User: The target is a SUKH-3 domain-containing protein from Clostridiaceae.

Target sequence: MNIPNKVIECLTKSGWYSSRNIDISNYEEAYKSEGYKISETIIEFLKKFGGLDIIIPAFRRPECTDKVYIDPIRAINGIYRGNVLEYEERVGKSVVVIGETQNEQLVLIMDENGEVYAAFDNYLAKLGNNIYEALDTFCESKQPIEM

Starting binder: SDEELDEAIDEFRKIARIFIKILFKPGADEDLIEAVRMAKDVLRAKPKNRKEAREKLEEAVDFMEEVVEKYGDDPEVRDDLAEIRELIREIRSR

This is the structural model for those sequences.
């Protein structure tokens, strides 16, 4: 897996390291309580990324930044389960909420295979096939694939 | 009427999608993010009555028009802004 250097820089500055492995039992309990199904891919992701505030470039002026927070408990509390079920139907796979970005206006969701999407109301767009590609979409100001 | 408010909300939803698309273009700033936040508030609201619903909608639309005026000369978003202006006019006519 080739991870862009810009993405590694953003992650490292935010406290990520490649052997990171946190206890995610609270996340698993929260997902279970809300009826979410989590895959092994999502579990492995959360052990590496859970609890991080990742500083990324904004899509705005170059001197501006935004944050991607990864925290399932915050994300669950910030969205109606019914909205997520509608996203799940459009994705065609089981999904969970993992965080938010764009000053907490866009929710981040991850499917059972680790693919990442941004969502708001009936807007849904794919950011990447994994968290690294999704972060690169922000870091390189790429256009997401609207669904 | 209830039908006119529902139609206004549907038109407002279209505005919100256009603002979301603009978020991913160069030049988006804090006012654009605030417009999206206000859209989120309107679309997720559970107002107790139609008056409250209409007031929240009108407040958001007024702010969104201010944002549209700020970006008015930007060729990257000119067509998007024209569509937003038309939708604002339709909402206000209801």
């Amino acid at each position: 897996m080739n991870i862009p250097n810009k993405v590694i820089e953003c992650l490292t500055k935010s406290g990520w390291y490649s052997s990171r492995n946190i206890d995610i039992s609270n996340y698993e309990e929260a997902y279970k309580s809300e009826g979410y199904k989590i895959s092994e891919t999502i579990i492995e992701f959360l052990k590496k990324f859970g609890g991080l505030d990742i500083i990324i470039p904004a899509f705005r002026r170059p001197e501006c930044t935004d944050k991607v927070y990864i925290d399932p408990i915050r994300a669950i509390n910030g969205i109606y389960r019914g909205n997520v079920l509608e996203y799940e139907e459009r994705v065609g796979k089981s999904v969970v909420v993992i965080g938010e970005t764009q000053n907490e206006q866009l929710v981040l969701i991850m499917d059972e295979n680790g693919e990442v999407y941004a969502a708001f109301d009936n807007y849904l767009a794919k950011l990447g096939n994994n968290i690294y590609e999704a972060l690169d979409t922000f870091c390189e100001s790429k256009q997401p694939i609207e669904m | 009427s209830d039908e006119e408010l529902d139609e206004a909300i549907d038109e407002f939803r279209k505005i919100a999608r256009i603002f979301i698309k603009i978020l991913f273009k160069p030049g988006a700033d804090e006012d654009l993010i605030e417009a999206v936040r206000m859209a989120k508030d309107v679309l997720r609201a559970k107002p107790k009555n139609r008056k409250e619903a209409r007031e929240k909608l009108e407040e958001a639309v007024d702010f969104m028009e201010e944002v549209v005026e700020k970006y008015g000369d930007d060729p990257e978003v000119r067509d998007d802004l024209a569509e937003i202006r038309e939708l604002i006019r339709e909402i206000r006519s209801r």

Advisor: Every structure and effect described here comes from computational prediction rather than measurement.

User: In the binder's first helix, Phe24 packs against target Phe59, Leu106, Tyr123 and Pro144. In its second, Glu30 has no steady partner and Lys46 meets target Tyr80. What does Phe24Tyr+Glu30Lys+Lys46Asp do to binding?

Advisor: Predicted binding becomes much weaker, with no reliable docking arrangement. A hydroxyl may suit that hydrophobic site poorly, but either charge reversal could also be responsible.

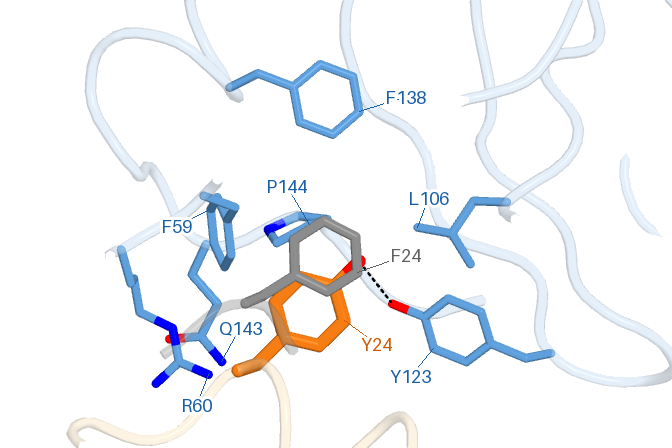
Phe24Tyr by target Phe59, Leu106 and Tyr123, with the old side chain gray, the new orange and target residues blue. Only one of the repeated predictions is pictured each time, with dashes for its possible hydrogen bonds; the text counts only contacts that most of the models share.

User: Binder Leu23 only grazes target Phe59. Would skipping Leu23Gly mean missing a better binder?

Advisor: No, predicted binding declines sharply and the binder's placement becomes uncertain. So slight a contact hardly explains this; glycine may destabilize the first helix.

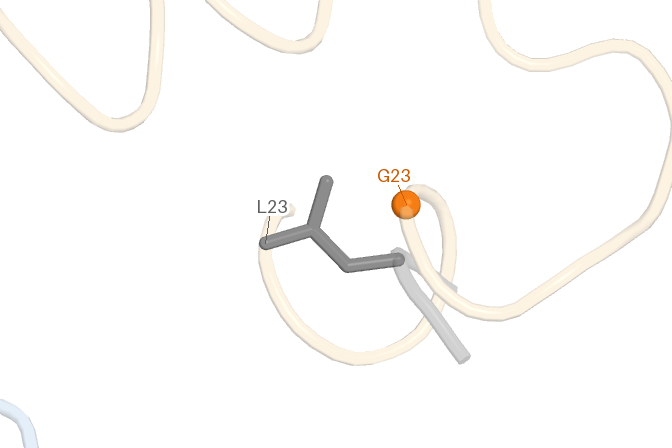
Leu23Gly, with no target residue near enough to draw.

User: Binder Arg13 and Lys21 form salt bridges with target Asp121 and Glu146, respectively. Does Arg13Gly+Lys21Phe+Phe24Tyr improve recognition?

Advisor: No, predicted recognition is far worse, with no convincing complex. Losing both bridges could be costly, though Phe24Tyr is again present and the effects cannot be separated.

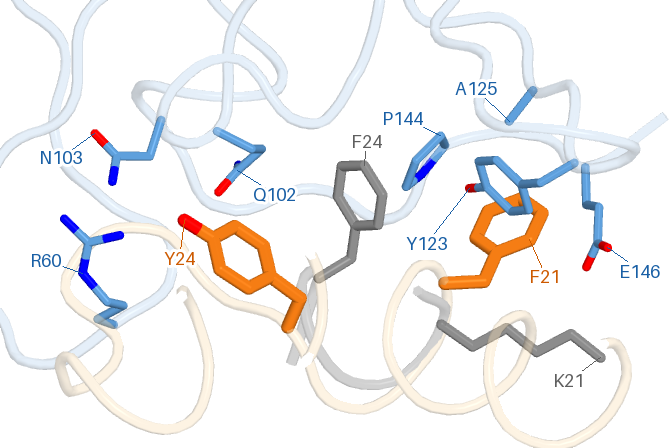
Phe24Tyr and Lys21Phe, overlaid on the earlier pose, near target Tyr123, Pro144 and Glu146.

User: Binder Arg37 rests on target Gln105, Arg44 hydrogen-bonds to the target's Gly78 backbone, and loop residue Pro47 has no steady contact. Is binding diminished with Arg37Asn+Arg44Lys+Pro47Asp?

Advisor: No, it is predicted to be enhanced, making this variant the baseline. Asn37 hydrogen-bonds to target Gln105, Lys44 brushes it, and Asp47 has no steady partner. Binder Lys40 shifts its backbone partner from target Glu104 to Gln105. This polar network may help, but no edit earns individual credit.

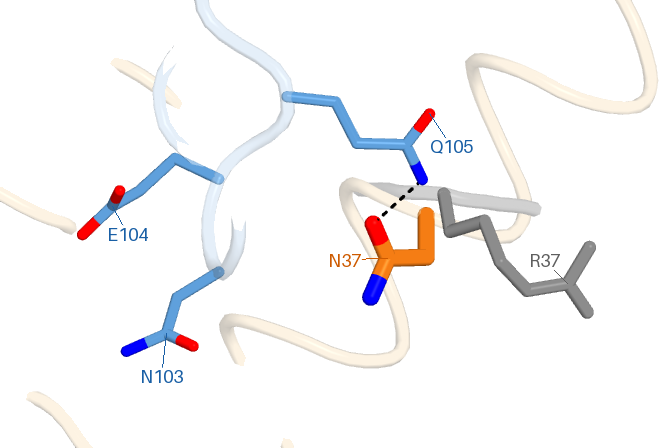
Arg37Asn beside target Asn103, Glu104 and Gln105.

User: Binder Phe24 retains its hydrophobic contacts. Does Phe24Ile outperform the baseline?

Advisor: No, it falls far short in the predictions, without a dependable bound position. Hydrophobicity alone seems insufficient; the site probably needs a broad, flat ring.

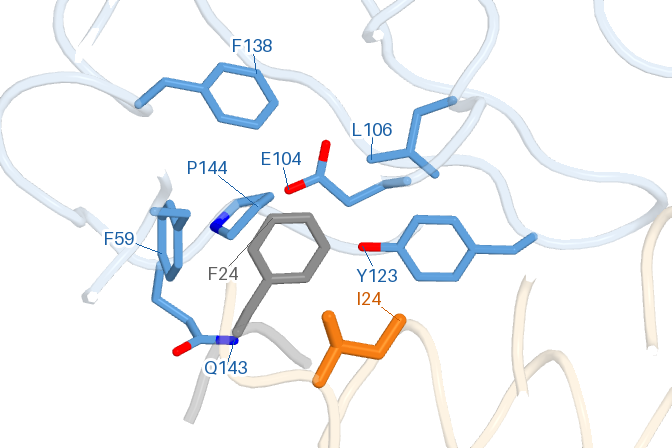
Phe24Ile, overlaid on the earlier pose, among target Phe59, Leu106, Tyr123 and Pro144.

User: Binder Ile20 sits against target Leu106, Phe120 and Tyr123. Is binding impaired by Ile20Val?

Advisor: Not at all; predicted binding is enhanced, and Val20 joins the baseline. It keeps both aromatic partners but leaves Leu106, while binder Lys21 loosens from target Tyr123 and Glu146. The contacts don't explain the gain, though a smaller side chain may fit more comfortably.

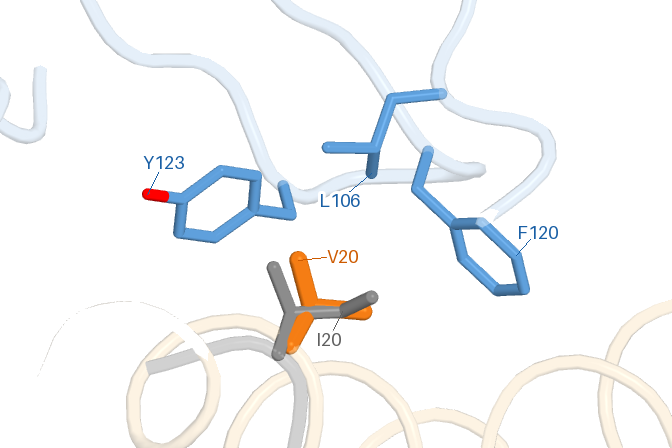
Ile20Val facing target Leu106, Phe120 and Tyr123.

User: Binder Arg17 pairs with target Glu146 and packs on Asn122 and Tyr123, near the like-charged Arg90. Binder Lys21 skims target Tyr123 and Glu146, and Leu23 now meets target Glu104. How does Arg17His+Lys21Ala+Leu23Tyr affect binding?

Advisor: Predicted binding becomes much weaker. His17 and Ala21 touch target Tyr123, and Tyr23 reaches target Phe59 and Gln102. His17 offers Glu146 only a hydrogen bond, and binder Lys40 loses its salt bridge to target Glu100. Lost charge pairing is a plausible cause, but no single edit can be blamed.

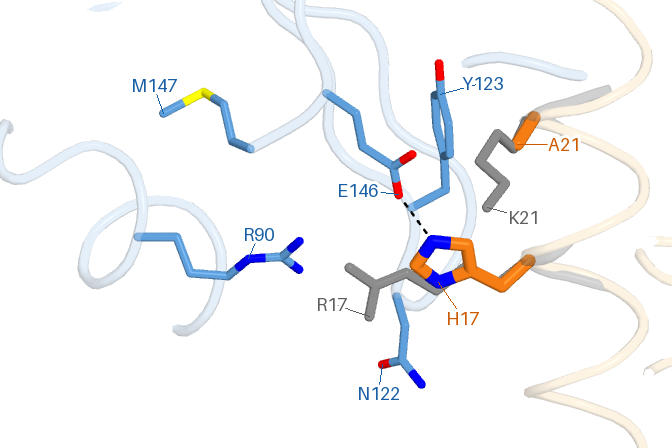
Arg17His and Lys21Ala near target Arg90, Tyr123 and Glu146.

User: Binder Arg13 still pairs with target Asp121. I'm tempted to drop Arg13Trp; would I miss a better binder?

Advisor: No, predicted binding falls steeply, and no trustworthy pose emerges. Tryptophan, like glycine earlier, cannot supply the positive charge Asp121 appears to want.

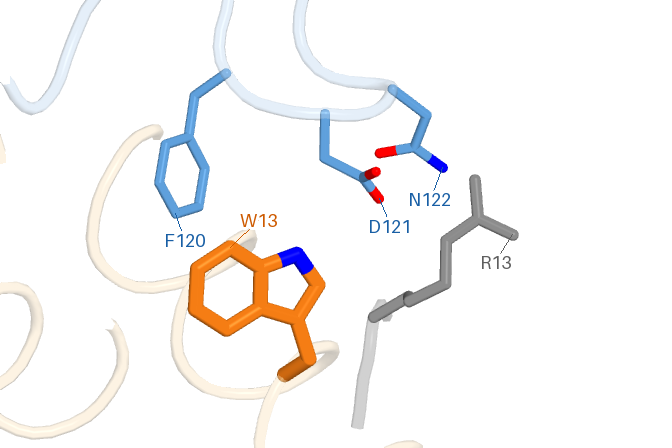
Arg13Trp next to target Phe120, Asp121 and Asn122.

User: Binder Phe24 now touches target Phe138 as well. Does Phe24Arg improve recognition?

Advisor: No, predicted recognition worsens greatly, leaving the docking unresolved. Burying a charge there is probably costly, and arginine, like isoleucine, lacks the aromatic ring.

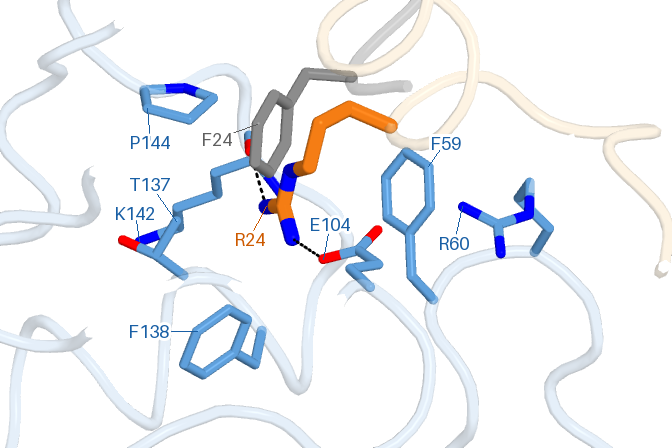
Phe24Arg near target Phe59, Phe138 and Pro144.

User: Binder Lys21 makes only glancing contact with target Tyr123 and Glu146. Does Lys21Arg diminish binding?

Advisor: No, predicted binding improves, and the edit enters the baseline. Arg21 forms a salt bridge with Glu146, probably helped by its longer reach. Binder Arg13 and Arg17 also gain hydrogen bonds, to target Asn122 and the Met147 backbone respectively.

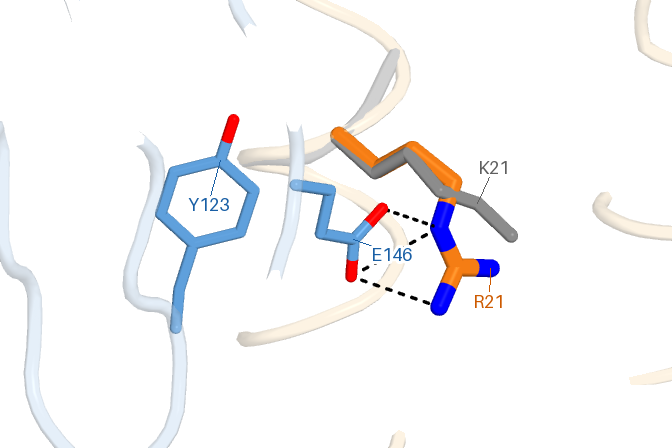
Lys21Arg beside target Tyr123 and Glu146.

User: Pro26, in the loop between the binder's helices, leans on target Arg60. Does Pro26Ile beat the baseline?

Advisor: No, it is predicted to underperform. The binder shifts, Ile26 only brushes target Ala58, Arg60 and Arg61, and binder Phe24 trades target Phe59 for Leu127. Both newly gained hydrogen bonds vanish. Proline's rigidity may keep the neighboring helix in register.

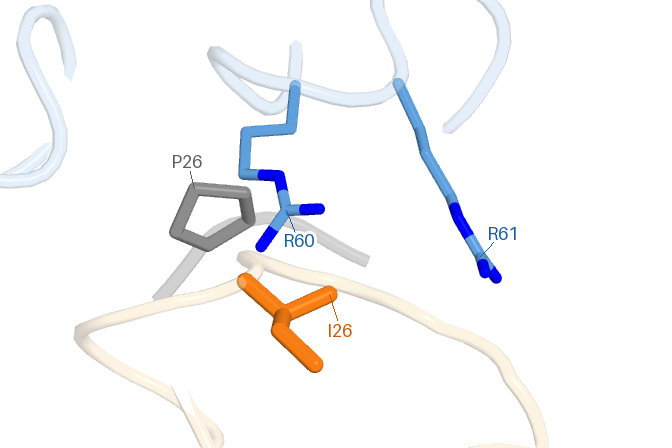
Pro26Ile near target Arg60 and Arg61, with the old binder overlaid on the new pose.

User: Binder Arg17 links target Glu146 and Met147 but remains close to target Arg90. Is binding impaired by Arg17Ile?

Advisor: Yes, severely, according to the prediction. Ile17 packs on target Asn122 and Tyr123 but makes neither polar link. Those links apparently outweigh any repulsion from Arg90.

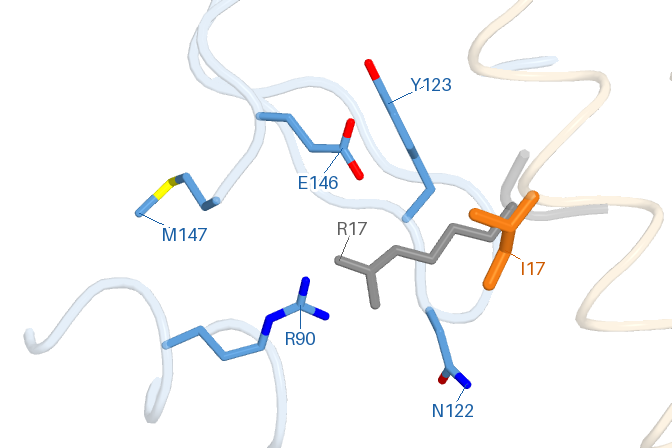
Arg17Ile among target Arg90, Asn122, Tyr123, Glu146 and Met147.

User: Binder loop residue Lys25 lightly touches target Arg60 and Gln143. What consequence does Lys25Asp have?

Advisor: Predicted binding becomes weaker. Asp25 hydrogen-bonds to Gln143, but binder Phe24 loses target Phe138 and binder Ile33 loses target Asn103. The new bond may come at the expense of packing.

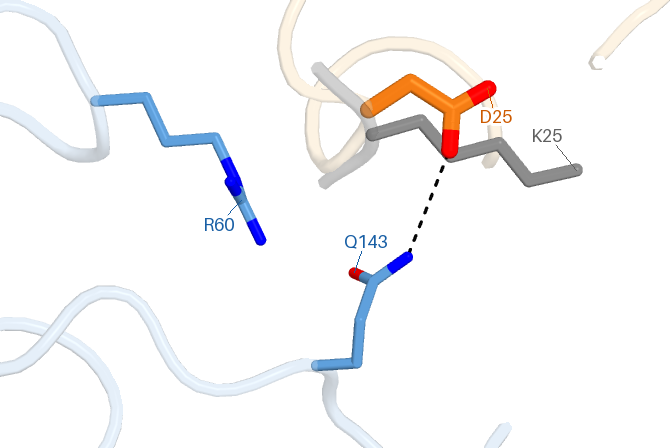
Lys25Asp near target Arg60 and Gln143.

User: Leu43, in the binder's second helix, lies against target Asp121. Would omitting Leu43Tyr mean missing a better binder?

Advisor: No, predicted binding declines. Tyr43 adds contact with target Phe120, but binder Arg13 loses its hydrogen bond to target Asn122. The larger ring may disturb that polar cluster.

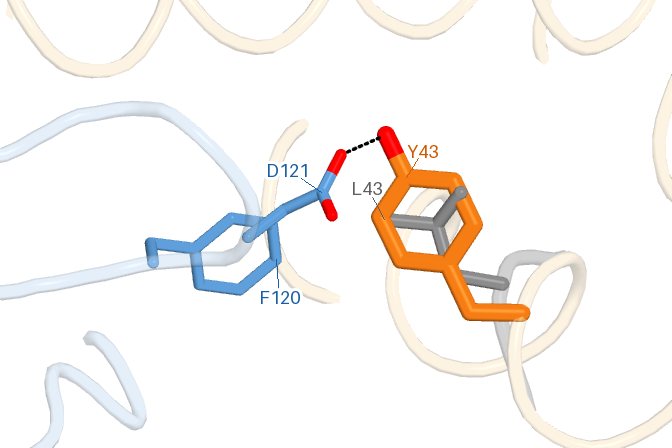
Leu43Tyr against target Phe120 and Asp121.

User: Back at binder Arg17, with its links to target Glu146 and Met147, does Arg17Leu improve recognition?

Advisor: No, predicted recognition worsens, though less than with isoleucine. Leu17 keeps only target Tyr123. Leucine's greater helix propensity may soften the loss, but no replacement tried here preserves the salt bridge.

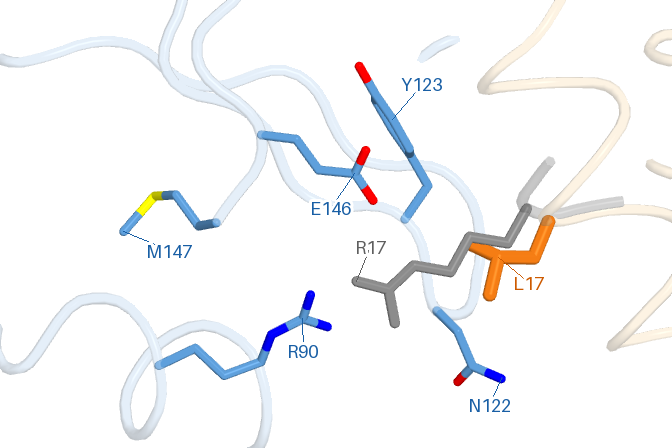
Arg17Leu near target Arg90, Tyr123 and Glu146.

User: Binder Lys40 pairs with target Glu100, hydrogen-bonds to the Gln105 backbone, and packs on Gln105 and Phe120. Is binding diminished with Lys40Ile?

Advisor: Yes, greatly diminished in the prediction. Ile40 keeps that packing but loses both polar bonds, suggesting that lysine's charged tip is crucial.

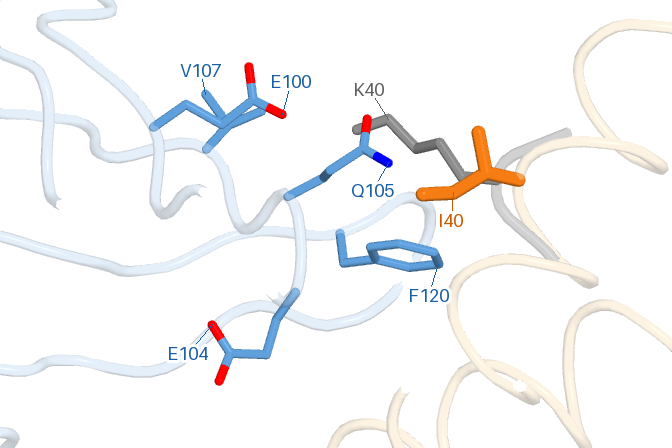
Lys40Ile near target Glu100, Gln105 and Phe120.

User: Which design is best overall, and what does this target want?

Advisor: The best carries Ile20Val+Lys21Arg+Arg37Asn+Arg44Lys+Pro47Asp. Its interface is modelled with confidence, and its predicted binding far exceeds that of the start.

Final binder: SDEELDEAIDEFRKIARIFVRILFKPGADEDLIEAVNMAKDVLKAKDKNRKEAREKLEEAVDFMEEVVEKYGDDPEVRDDLAEIRELIREIRSR

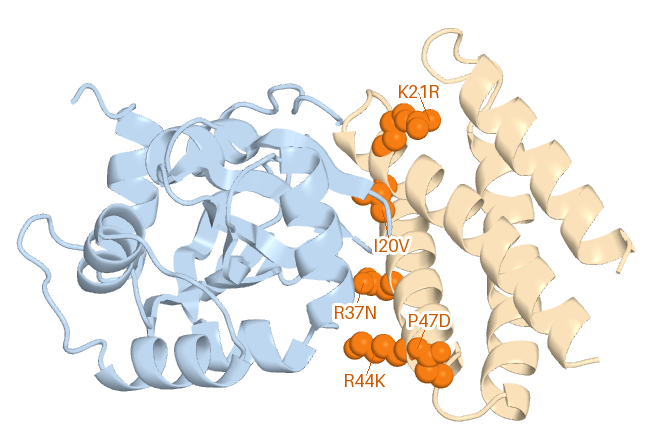
The whole final complex, with the target pale blue, the binder pale orange and changed side chains as orange spheres.

The predictions favor a hydrophobic center: binder Phe24 among target Phe59, Leu106, Tyr123, Phe138 and Pro144, and a compact Val20 against target Phe120 and Tyr123. Around it they favor long, positive side chains, with binder Arg13 meeting target Asp121, Arg17 and Arg21 meeting target Glu146, and Lys40 meeting target Glu100. Binder Asn37 supplies hydrogen bonds to target Asn103 and Gln105, though its benefit is never isolated.

They disfavor replacing binder Phe24, trading those salt bridges for hydrophobic packing, putting glycine at 23 or a bulky ring at 43, and swapping loop residues Lys25 and Pro26 for aspartate and isoleucine. An added contact does not ensure better predicted binding when existing ones are lost.